A nanobody interface on a bacterial DUF2283 domain-containing protein

An aspartate on a helix, with a hydrophobic patch nearby and more acidic residues following it, distinguished the site on the target, a bacterial DUF2283 domain-containing protein. All structures and binding outcomes described here were predicted rather than measured.

Target sequence: MAQYYFEREVRTSNGECYTVLEDGKSIGRLDLHFVPGIVHGTLVVSESLTQDAIQELMSMIDEDLTDAIGVERDDLVIHVHQGRDLGVFTHNDPNIHEGHGDSGTTTPPAGA

Starting nanobody sequence: QVQLVESGGGLVQPGGSLRLSCAASGFFFQFFYMTWVRQAPGKGPEWIATISSSGETYYDDSTKGRFTISRDNAKNTLYLQMTSLKPEDTALYYCAKLSPKNRDIGIDGIQYRGPGTQVTVSS

This is the structural model for those sequences.
Amino acid sequence: MAQYYFEREVRTSNGECYTVLEDGKSIGRLDLHFVPGIVHGTLVVSESLTQDAIQELMSMIDEDLTDAIGVERDDLVIHVHQGRDLGVFTHNDPNIHEGHGDSGTTTPPAGA
Amino acid sequence: QVQLVESGGGLVQPGGSLRLSCAASGFFFQFFYMTWVRQAPGKGPEWIATISSSGETYYDDSTKGRFTISRDNAKNTLYLQMTSLKPEDTALYYCAKLSPKNRDIGIDGIQYRGPGTQVTVSS
């Protein structure tokens, strides 16, 4: 049975960013913004997730956020997208391959 | 805050029909499994039916074929259509939100329930 959980990667005074894991494998991201009374967010998940898996994730976001964040809220607004993971790009990243496997390498242009 | 409010109960003659509604708020209704449970006086709770977020339905054998669970995600509303009602169906009927962490689709999976609506089947 697949187990989903959220690993917080970033916390600021007004937001949190999470990696979404399925059995320890990254399958998406959840970025949250806290405003008075409202939590706004974006969930992006892998194309491989079924509609049932996405619905389970949404129910866990709703439930776990209520218990874990500890802020008053009158609403929770989540924009949901499903797509192909193109990788993580940083200024100091000489090799980019998707975060799920051991294939593919992207080399930045020299002298850019 | 999660709120569930049932309606549509009442007194009905044997063989009759009723449609129960459950208005939901305070959570992403469309992404949760929802269930109907009933409890007659002096008895334990009895699972009736569960509907998944995608619309798959599951029924207890005792009411299968007579009761139909459905949902309208645009209106945040859960329904139970009951037909061929019998005196044994007399009970308090309540809708419930299941926990996504507990994979039981019956009573043991219930996280929240409403106050219920009374259904009485009597001549």
């Amino acid at each position: 049975m697949a187990q989903y959980y959220f690993e917080r990667e970033v916390r600021t005074s007004n937001g949190e960013c999470y990696t979404v894991l399925e059995d320890g494998k990254s399958i998406g991201r959840l970025d949250l913004h806290f405003v008075p009374g409202i939590v706004h967010g974006t969930l992006v998940v892998s194309e491989s997730l079924t509609q049932d898996a996405i619905q389970e994730l949404m129910s866990m976001i709703d439930e776990d956020l209520t218990d874990a964040i500890g802020v008053e809220r009158d609403d929770l607004v989540i924009h949901v997208h499903q797509g192909r993971d193109l990788g993580v790009f940083t200024h100091n990243d000489p090799n980019i391959h998707e975060g799920h496997g051991d294939s593919g390498t992207t080399t930045p242009p020299a002298g850019a | 805050q999660v709120q569930l409010v049932e309606s549509g109960g009442g007194l009905v003659q044997p063989g009759g029909s009723l449609r129960l509604s459950c208005a939901a708020s305070g959570f992403f209704f469309q992404f949760f499994y929802m269930t109907w449970v009933r409890q007659a006086p002096g008895k334990g709770p009895e699972w009736i039916a569960t509907i998944s977020s995608s619309g798959e339905t599951y029924y207890d054998d005792s009411t299968k074929g007579r009761f139909t669970i459905s949902r309208d995600n645009a209106k945040n509303t859960l329904y139970l259509q009951m037909t061929s009602l019998k005196p044994e169906d007399t009970a308090l009927y309540y809708c419930a939100k299941l926990s996504p962490k507990n994979r039981d689709i019956g009573i043991d999976g219930i996280q929240y329930r409403g106050p219920g609506t009374q259904v009485t089947v009597s001549s």

Numbering runs sequentially along each chain and follows no antibody scheme. In the starting model, binder Phe28, Phe31 and Phe32 of the CDR1 loop lay along the target helix from Gln55 to that aspartate, Asp62. Binder Ser53 in CDR2 hydrogen-bonded to target Gln55, while CDR3 met target Met1, Ser59, Met60, Glu63 and Asp64. Each step introduced mutations into the parent sequence, meaning the best nanobody up to that point.

Step 1. For the Phe32→His + Lys101→Arg variant, predicted binding improved greatly. In CDR1, His32 kept the packing on target Ser59 and Asp62 and added a hydrogen bond to Asp62, which a phenyl ring cannot donate. In CDR3, Arg101 retained the salt bridge with target Asp64 while also reaching Met60 and hydrogen-bonding to the Tyr4 backbone. Binder Ser99 replaced Gln111 as a hydrogen-bond partner of target Glu63. Either mutation could have supplied the gain, and both entered the parent sequence.

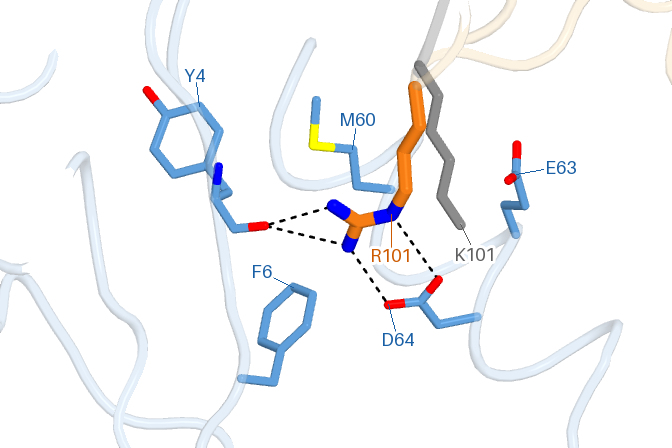
Lys101→Arg is shown with the old side chain in gray, the new one in orange, and target Tyr4, Phe6, Met60, Glu63 and Asp64 in blue. Dashes in these pictures mark polar contacts in a single prediction; only those that persist from model to model count as bonds in the text.

Step 2. In simulations of the complex, the His32→Trp + Gly55→Asp variant bound far less favorably than the parent sequence. No reliable binding geometry emerged. Tryptophan may have been too bulky to reproduce the histidine's bond to target Asp62. Binder Gly55 in CDR2 had made no stable contact, but aspartate there added negative charge against an acidic target.

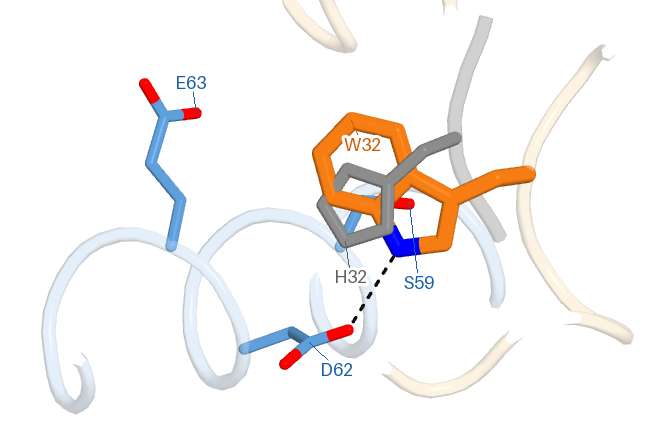
His32→Trp is shown with target Ser59, Asp62 and Glu63.

Step 3. Next to the parent sequence, the Phe28→Arg variant was predicted to bind much worse, and it could not be placed with confidence. Binder Phe28 had rested against target Met58, Asp62, Leu76 and Ile78, with a backbone hydrogen bond to Asp62. This mostly hydrophobic patch probably accommodated a charged group poorly, despite the nearby aspartate.

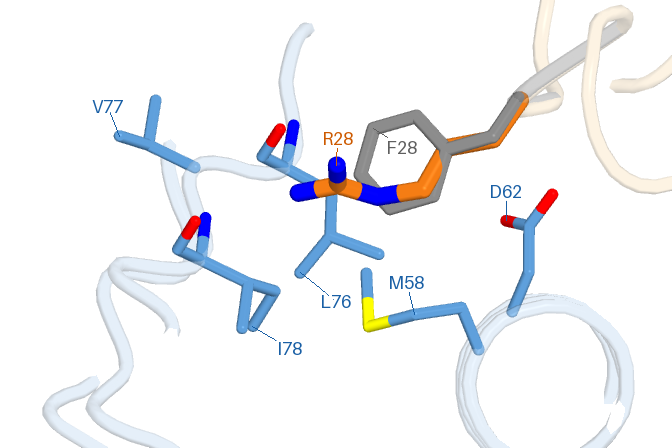
Phe28→Arg is overlaid on the earlier design's pose, near target Met58, Asp62, Leu76 and Ile78.

Step 4. For the Pro100→Ala variant, modelled binding improved by a wide margin. Ala100 in CDR3 preserved the packing on target Ser59, Met60 and Glu63 and gained a backbone hydrogen bond to Glu63. Proline lacks an amide hydrogen, so the mutation probably supplied a donor while keeping the side chain compact. Ala100 joined His32 and Arg101 in the parent sequence.

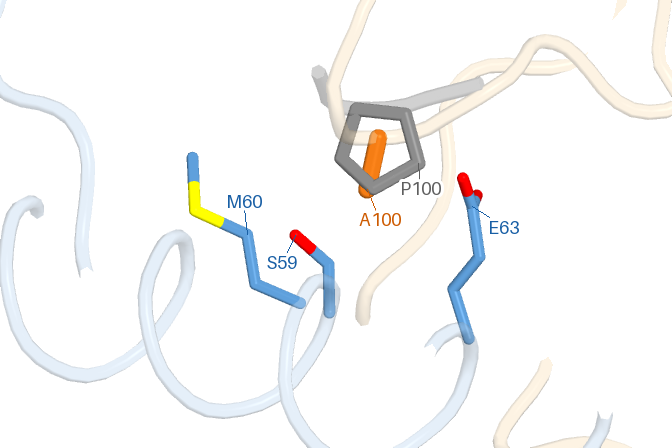
Pro100→Ala is shown with target Ser59, Met60 and Glu63.

Step 5. In simulations, the Phe28→Met + His32→Trp variant bound far less favorably than the parent sequence. Both rings that had lain against target Asp62 were replaced, and no dependable pose remained. Trp32 was shared with step 2, making it the likelier cause, although neither step isolated it.

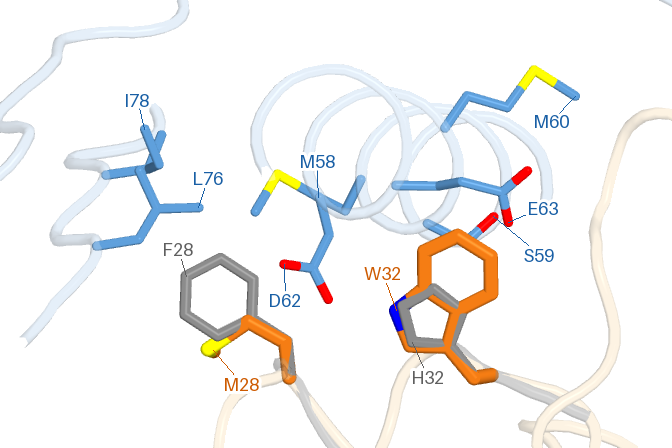
Phe28→Met + His32→Trp is overlaid on the earlier design's pose, near target Met58, Ser59, Asp62 and Leu76.

Step 6. Compared with the parent sequence, the Phe31→Trp + Tyr112→Val variant was expected to bind much worse. Trp31 still touched target Met58 and Ser59 but lost Gln55, and binder Phe28 lost its packing on target Met58 and Ile78. Val112 gave up the tyrosine's glancing contact with target Thr66 and Asp67. The larger indole may have displaced CDR1, though the CDR3 mutation could also have contributed.

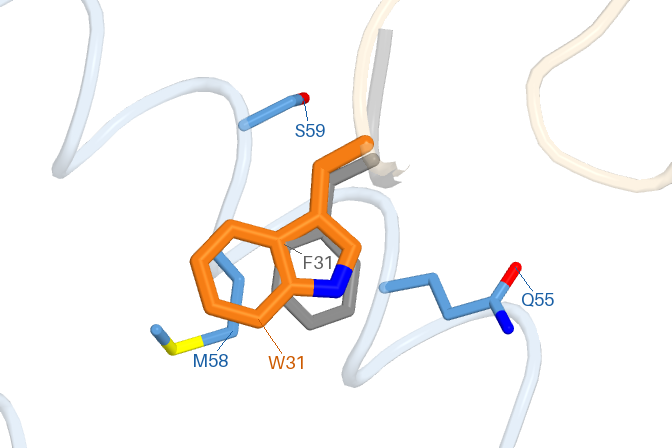
Phe31→Trp is shown with target Gln55, Met58 and Ser59.

Step 7. For the Leu98→Thr + Arg101→Lys variant, predicted binding deteriorated sharply. Lys101 kept the salt bridge with target Asp64 and lay against Glu63, but lost the Met60 packing and the hydrogen bonds to Gln3 and the Tyr4 backbone. Thr98 lost a marginal contact with target Glu63. Positive charge alone therefore seemed insufficient at binder position 101, although the two effects were not separated.

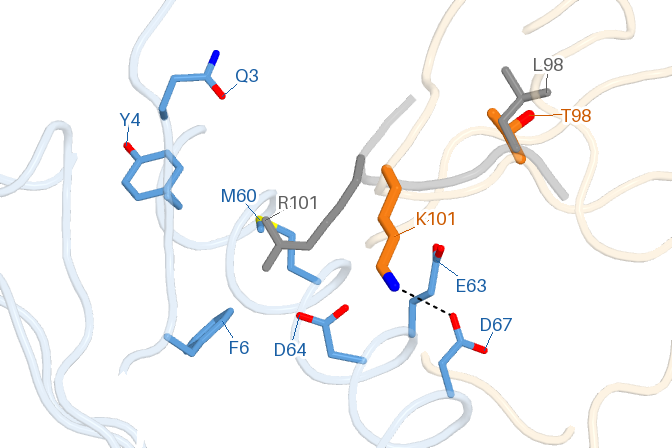
Leu98→Thr + Arg101→Lys is shown with target Gln3, Tyr4, Met60, Glu63 and Asp64.

Step 8. In simulations, the Phe27→Lys + Phe31→Leu variant bound much less favorably than the parent sequence. Binder Phe27 had only grazed target Asp62, whereas Phe31 had covered target Gln55, Met58 and Ser59. Leucine may have covered that stretch less well, but the variant's placement was too uncertain to assign a cause.

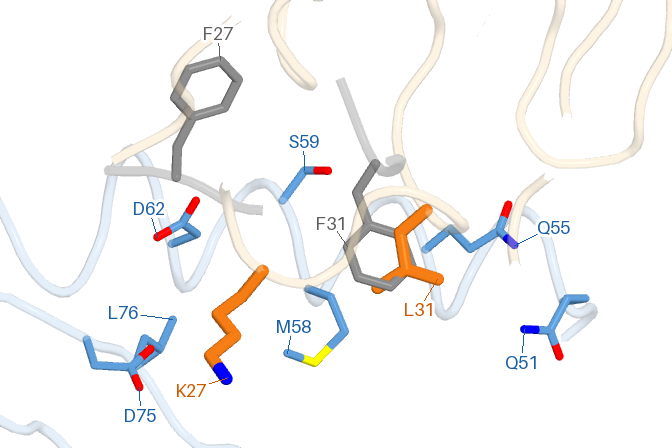
Phe27→Lys + Phe31→Leu is shown with target Gln55, Met58, Ser59 and Asp62.

Step 9. Next to the parent sequence, the Phe28→Met + Leu98→Glu variant was predicted to bind about equally well. Met28 kept the backbone hydrogen bond to target Asp62 and the packing on Asp62 and Leu76, but no longer reached Met58 or Ile78. Glu98, like leucine, only brushed target Glu63, to which binder Arg101 gained a backbone hydrogen bond. A flexible hydrophobic residue thus appeared tolerable at binder position 28, at least in this pairing. Neither mutation was carried forward.

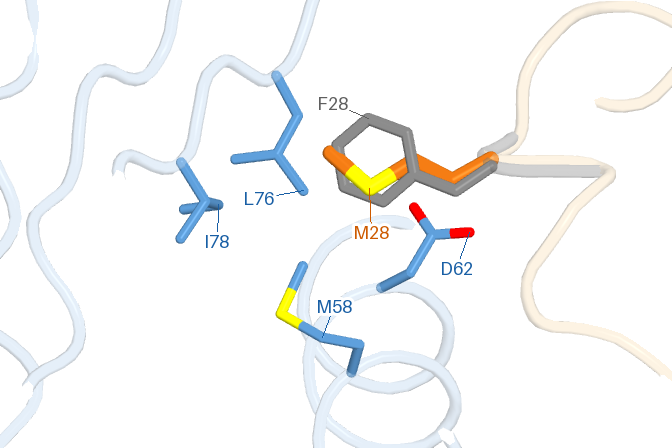
Phe28→Met is shown with target Met58, Asp62, Leu76 and Ile78.

Step 10. For the Phe27→Tyr + Phe28→Arg variant, computed binding deteriorated greatly, and the complex had no trustworthy geometry. Tyr27 merely added a hydroxyl to a ring at the edge of the interface. Arg28 had been damaging by itself in step 3 and was probably sufficient to explain the loss.

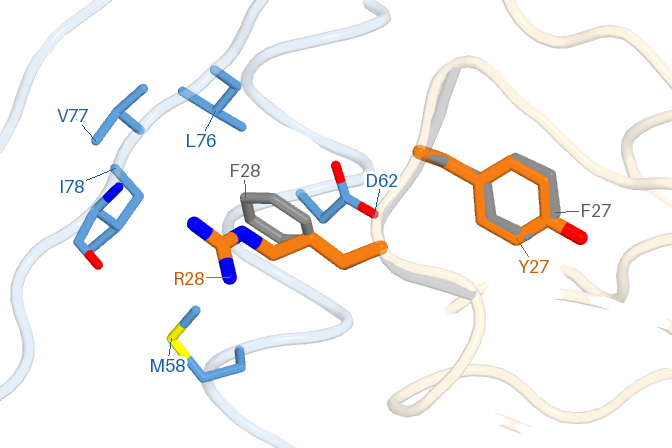
Phe27→Tyr + Phe28→Arg is overlaid on the earlier design's pose, near target Met58, Asp62, Leu76 and Ile78.

Step 11. In simulations, the Arg101→Tyr variant bound about as favorably as the parent sequence. Tyr101 gave up the salt bridge and the bonds to target Gln3 and Tyr4, but lay against Met60, Glu63 and Asp64 and hydrogen-bonded to Asp64. Charge was apparently dispensable when one side chain combined Met60 packing with a polar bond to Asp64. The parent sequence kept Arg101.

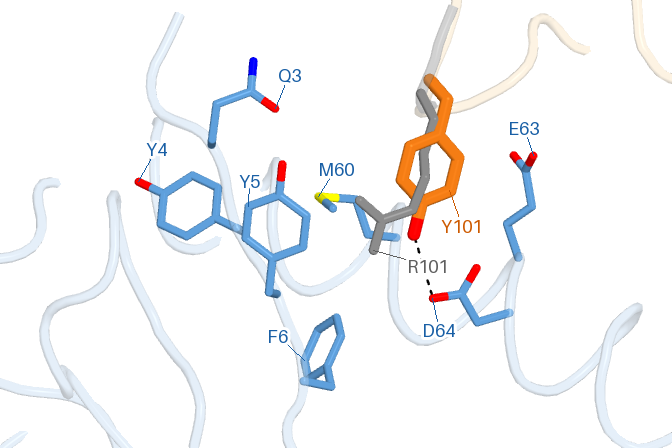
Arg101→Tyr is shown with target Gln3, Tyr4, Met60, Glu63 and Asp64.

Step 12. Relative to the parent sequence, the His32→Tyr + Ser99→Lys variant was predicted to bind far worse. Tyr32 hydrogen-bonded to target Asp62, Glu63 and the Ser59 backbone, and binder Ser53 gained a bond to target Gln55. However, Lys99 lost the serine's bond to target Glu63. Binder Phe31, Ala100 and Arg101 also lost contacts with target Ser59, Met60 and Tyr4, respectively. The larger side chains may have unseated both loops at a cost that the new bonds did not repay.

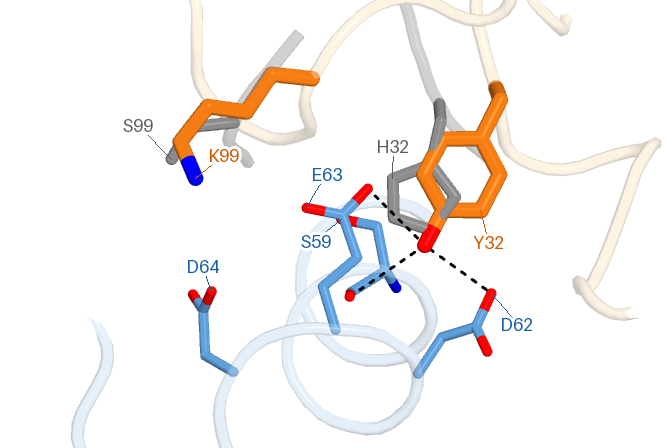
His32→Tyr + Ser99→Lys is shown with target Ser59, Asp62, Glu63 and Asp64.

Step 13. For the Arg101→Leu variant, modelled binding deteriorated sharply. Leu101 lay against target Met60 and Asp64 but made none of arginine's polar bonds, and binder Gln111 lost its hydrogen bond to target Asp67. The contrast with tyrosine suggested that packing at this position needed an accompanying hydrogen-bond donor.

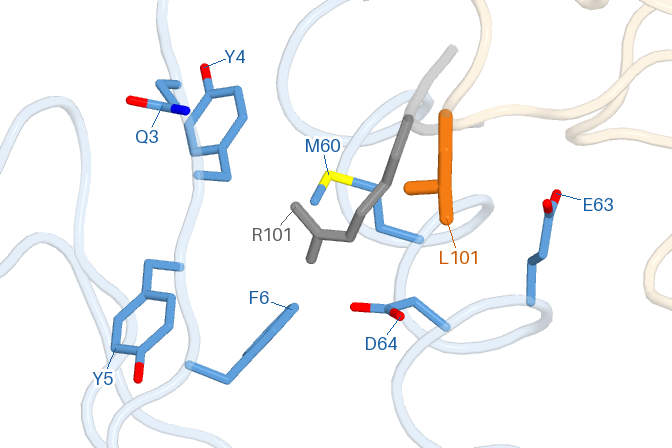
Arg101→Leu is shown with target Gln3, Tyr4, Met60 and Asp64.

Step 14. In simulations, the Ala100→Arg variant bound far less favorably than the parent sequence. Arg100 kept alanine's contacts and added salt bridges with target Glu56 and Asp64 and a hydrogen bond to Ser59. Its neighbor Arg101 gained a salt bridge with target Asp67 but left Tyr4 and Met60, and binder Gln111 lost its bond to Asp67. The long side chain probably rearranged CDR3, and the new ion pairs, which are costly to desolvate, apparently did not compensate.

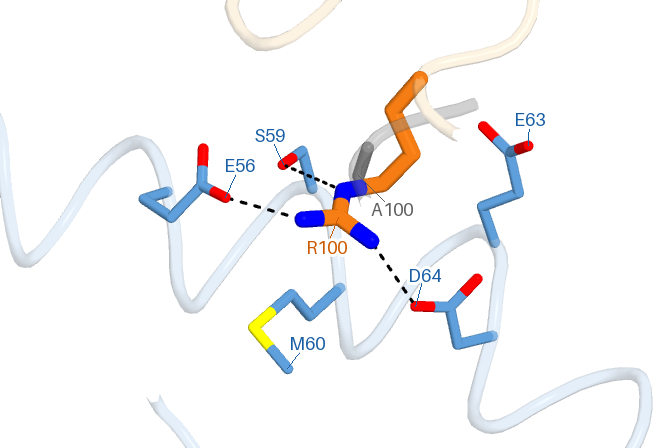
Ala100→Arg is shown with target Glu56, Ser59, Met60, Glu63 and Asp64.

Step 15. Next to the parent sequence, the Ile107→Val + Gln111→His variant was expected to bind about equally well. His111 reproduced glutamine's packing on target Glu63 and its hydrogen bond to Asp67, consistent with both side chains carrying a nitrogen donor. Binder position 107, also in CDR3, had no persistent contact before or after. The mutations were not retained.

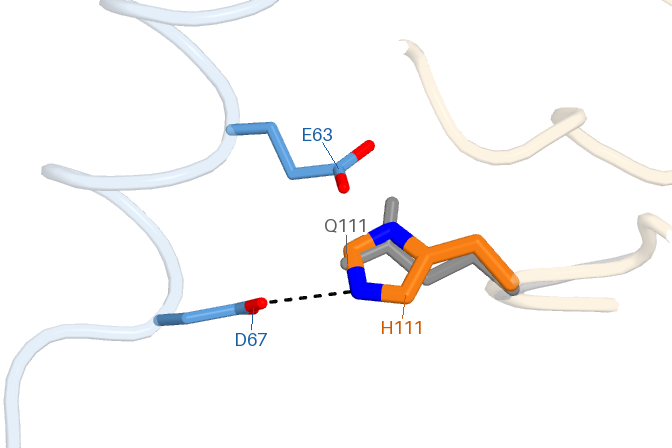
Gln111→His is shown with target Glu63 and Asp67.

Step 16. For the Ser99→Arg + Arg101→Asn variant, predicted binding fell steeply. Arg99 lost the serine's hydrogen bond to target Glu63, as lysine had. Asn101 kept only the packing on target Met60, probably being too short to bond to Asp64 as well. Binder Gln111 lost its bond to target Asp67, while binder Ser53 gained one to target Gln55. Either mutation could have caused the decline.

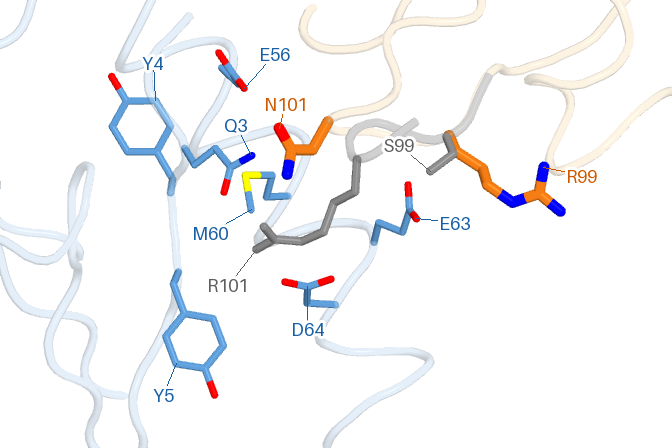
Ser99→Arg + Arg101→Asn is shown with target Tyr4, Met60, Glu63 and Asp64.

Step 17. In simulations, the Phe28→Arg variant, now carrying Ala100, bound far less favorably than the parent sequence. As in step 3, it adopted no reliable pose. The improved CDR3 apparently could not offset a charge placed against target Met58, Leu76 and Ile78.

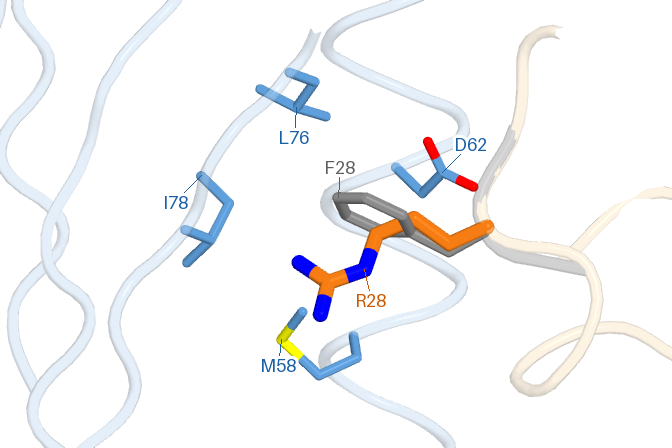
Phe28→Arg is overlaid on the earlier design's pose, beside target Met58, Asp62, Leu76 and Ile78.

Step 18. Compared with the parent sequence, the Phe27→Arg + Arg101→Trp variant was predicted to bind much worse. The rigid indole may have fitted poorly where arginine had linked target Gln3, Tyr4, Met60 and Asp64. Binder Phe27 may also have helped shape CDR1 despite its slight target contact. With no dependable pose, the contacts could not decide between these explanations.

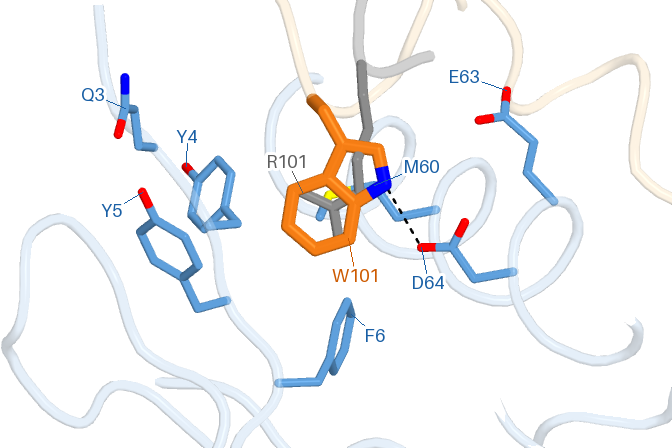
Arg101→Trp is shown with target Gln3, Tyr4, Met60 and Asp64.

The best design overall arose in step 4 and carried Phe32→His + Pro100→Ala + Lys101→Arg. It was predicted to bind far better than the starting nanobody, and its interface was modelled with confidence.

Final nanobody sequence: QVQLVESGGGLVQPGGSLRLSCAASGFFFQFHYMTWVRQAPGKGPEWIATISSSGETYYDDSTKGRFTISRDNAKNTLYLQMTSLKPEDTALYYCAKLSARNRDIGIDGIQYRGPGTQVTVSS

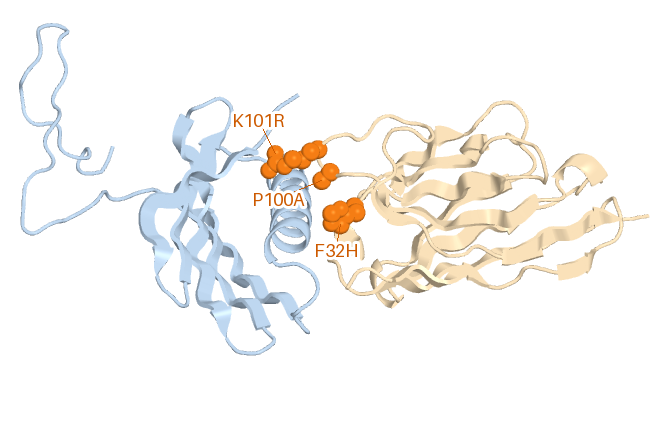
The whole final complex is shown with the target in pale blue, the binder in pale orange, and the side chains that differ from the start as orange spheres.

In CDR1, the predictions favored hydrophobic packing beside a compact polar ring. Binder Phe28 covered target Met58, Leu76 and Ile78, with methionine tolerated in one pairing. Binder Phe31 lay along the helix, and His32 hydrogen-bonded to target Asp62.

In CDR3, they favored small residues at positions 99 and 100, with serine and the alanine backbone each bonding to target Glu63. Position 101 was best served by arginine or tyrosine, which both touched target Met60 and bonded to Asp64. Glutamine or histidine at position 111 engaged target Asp67. Binder Lys97 and Arg103 formed salt bridges with target Glu63 and Glu56, respectively, but were never varied.

The predictions argued against arginine at binder positions 28 and 100, proline at 100 and leucine at 101. On the weaker evidence of paired mutations, they also disfavored larger rings at 31 and 32, leucine at 31, long basic residues at 99, and lysine, asparagine or tryptophan at 101. Although the site was acidic, they favored side chains that preserved the fit of both loops over additional positive charge.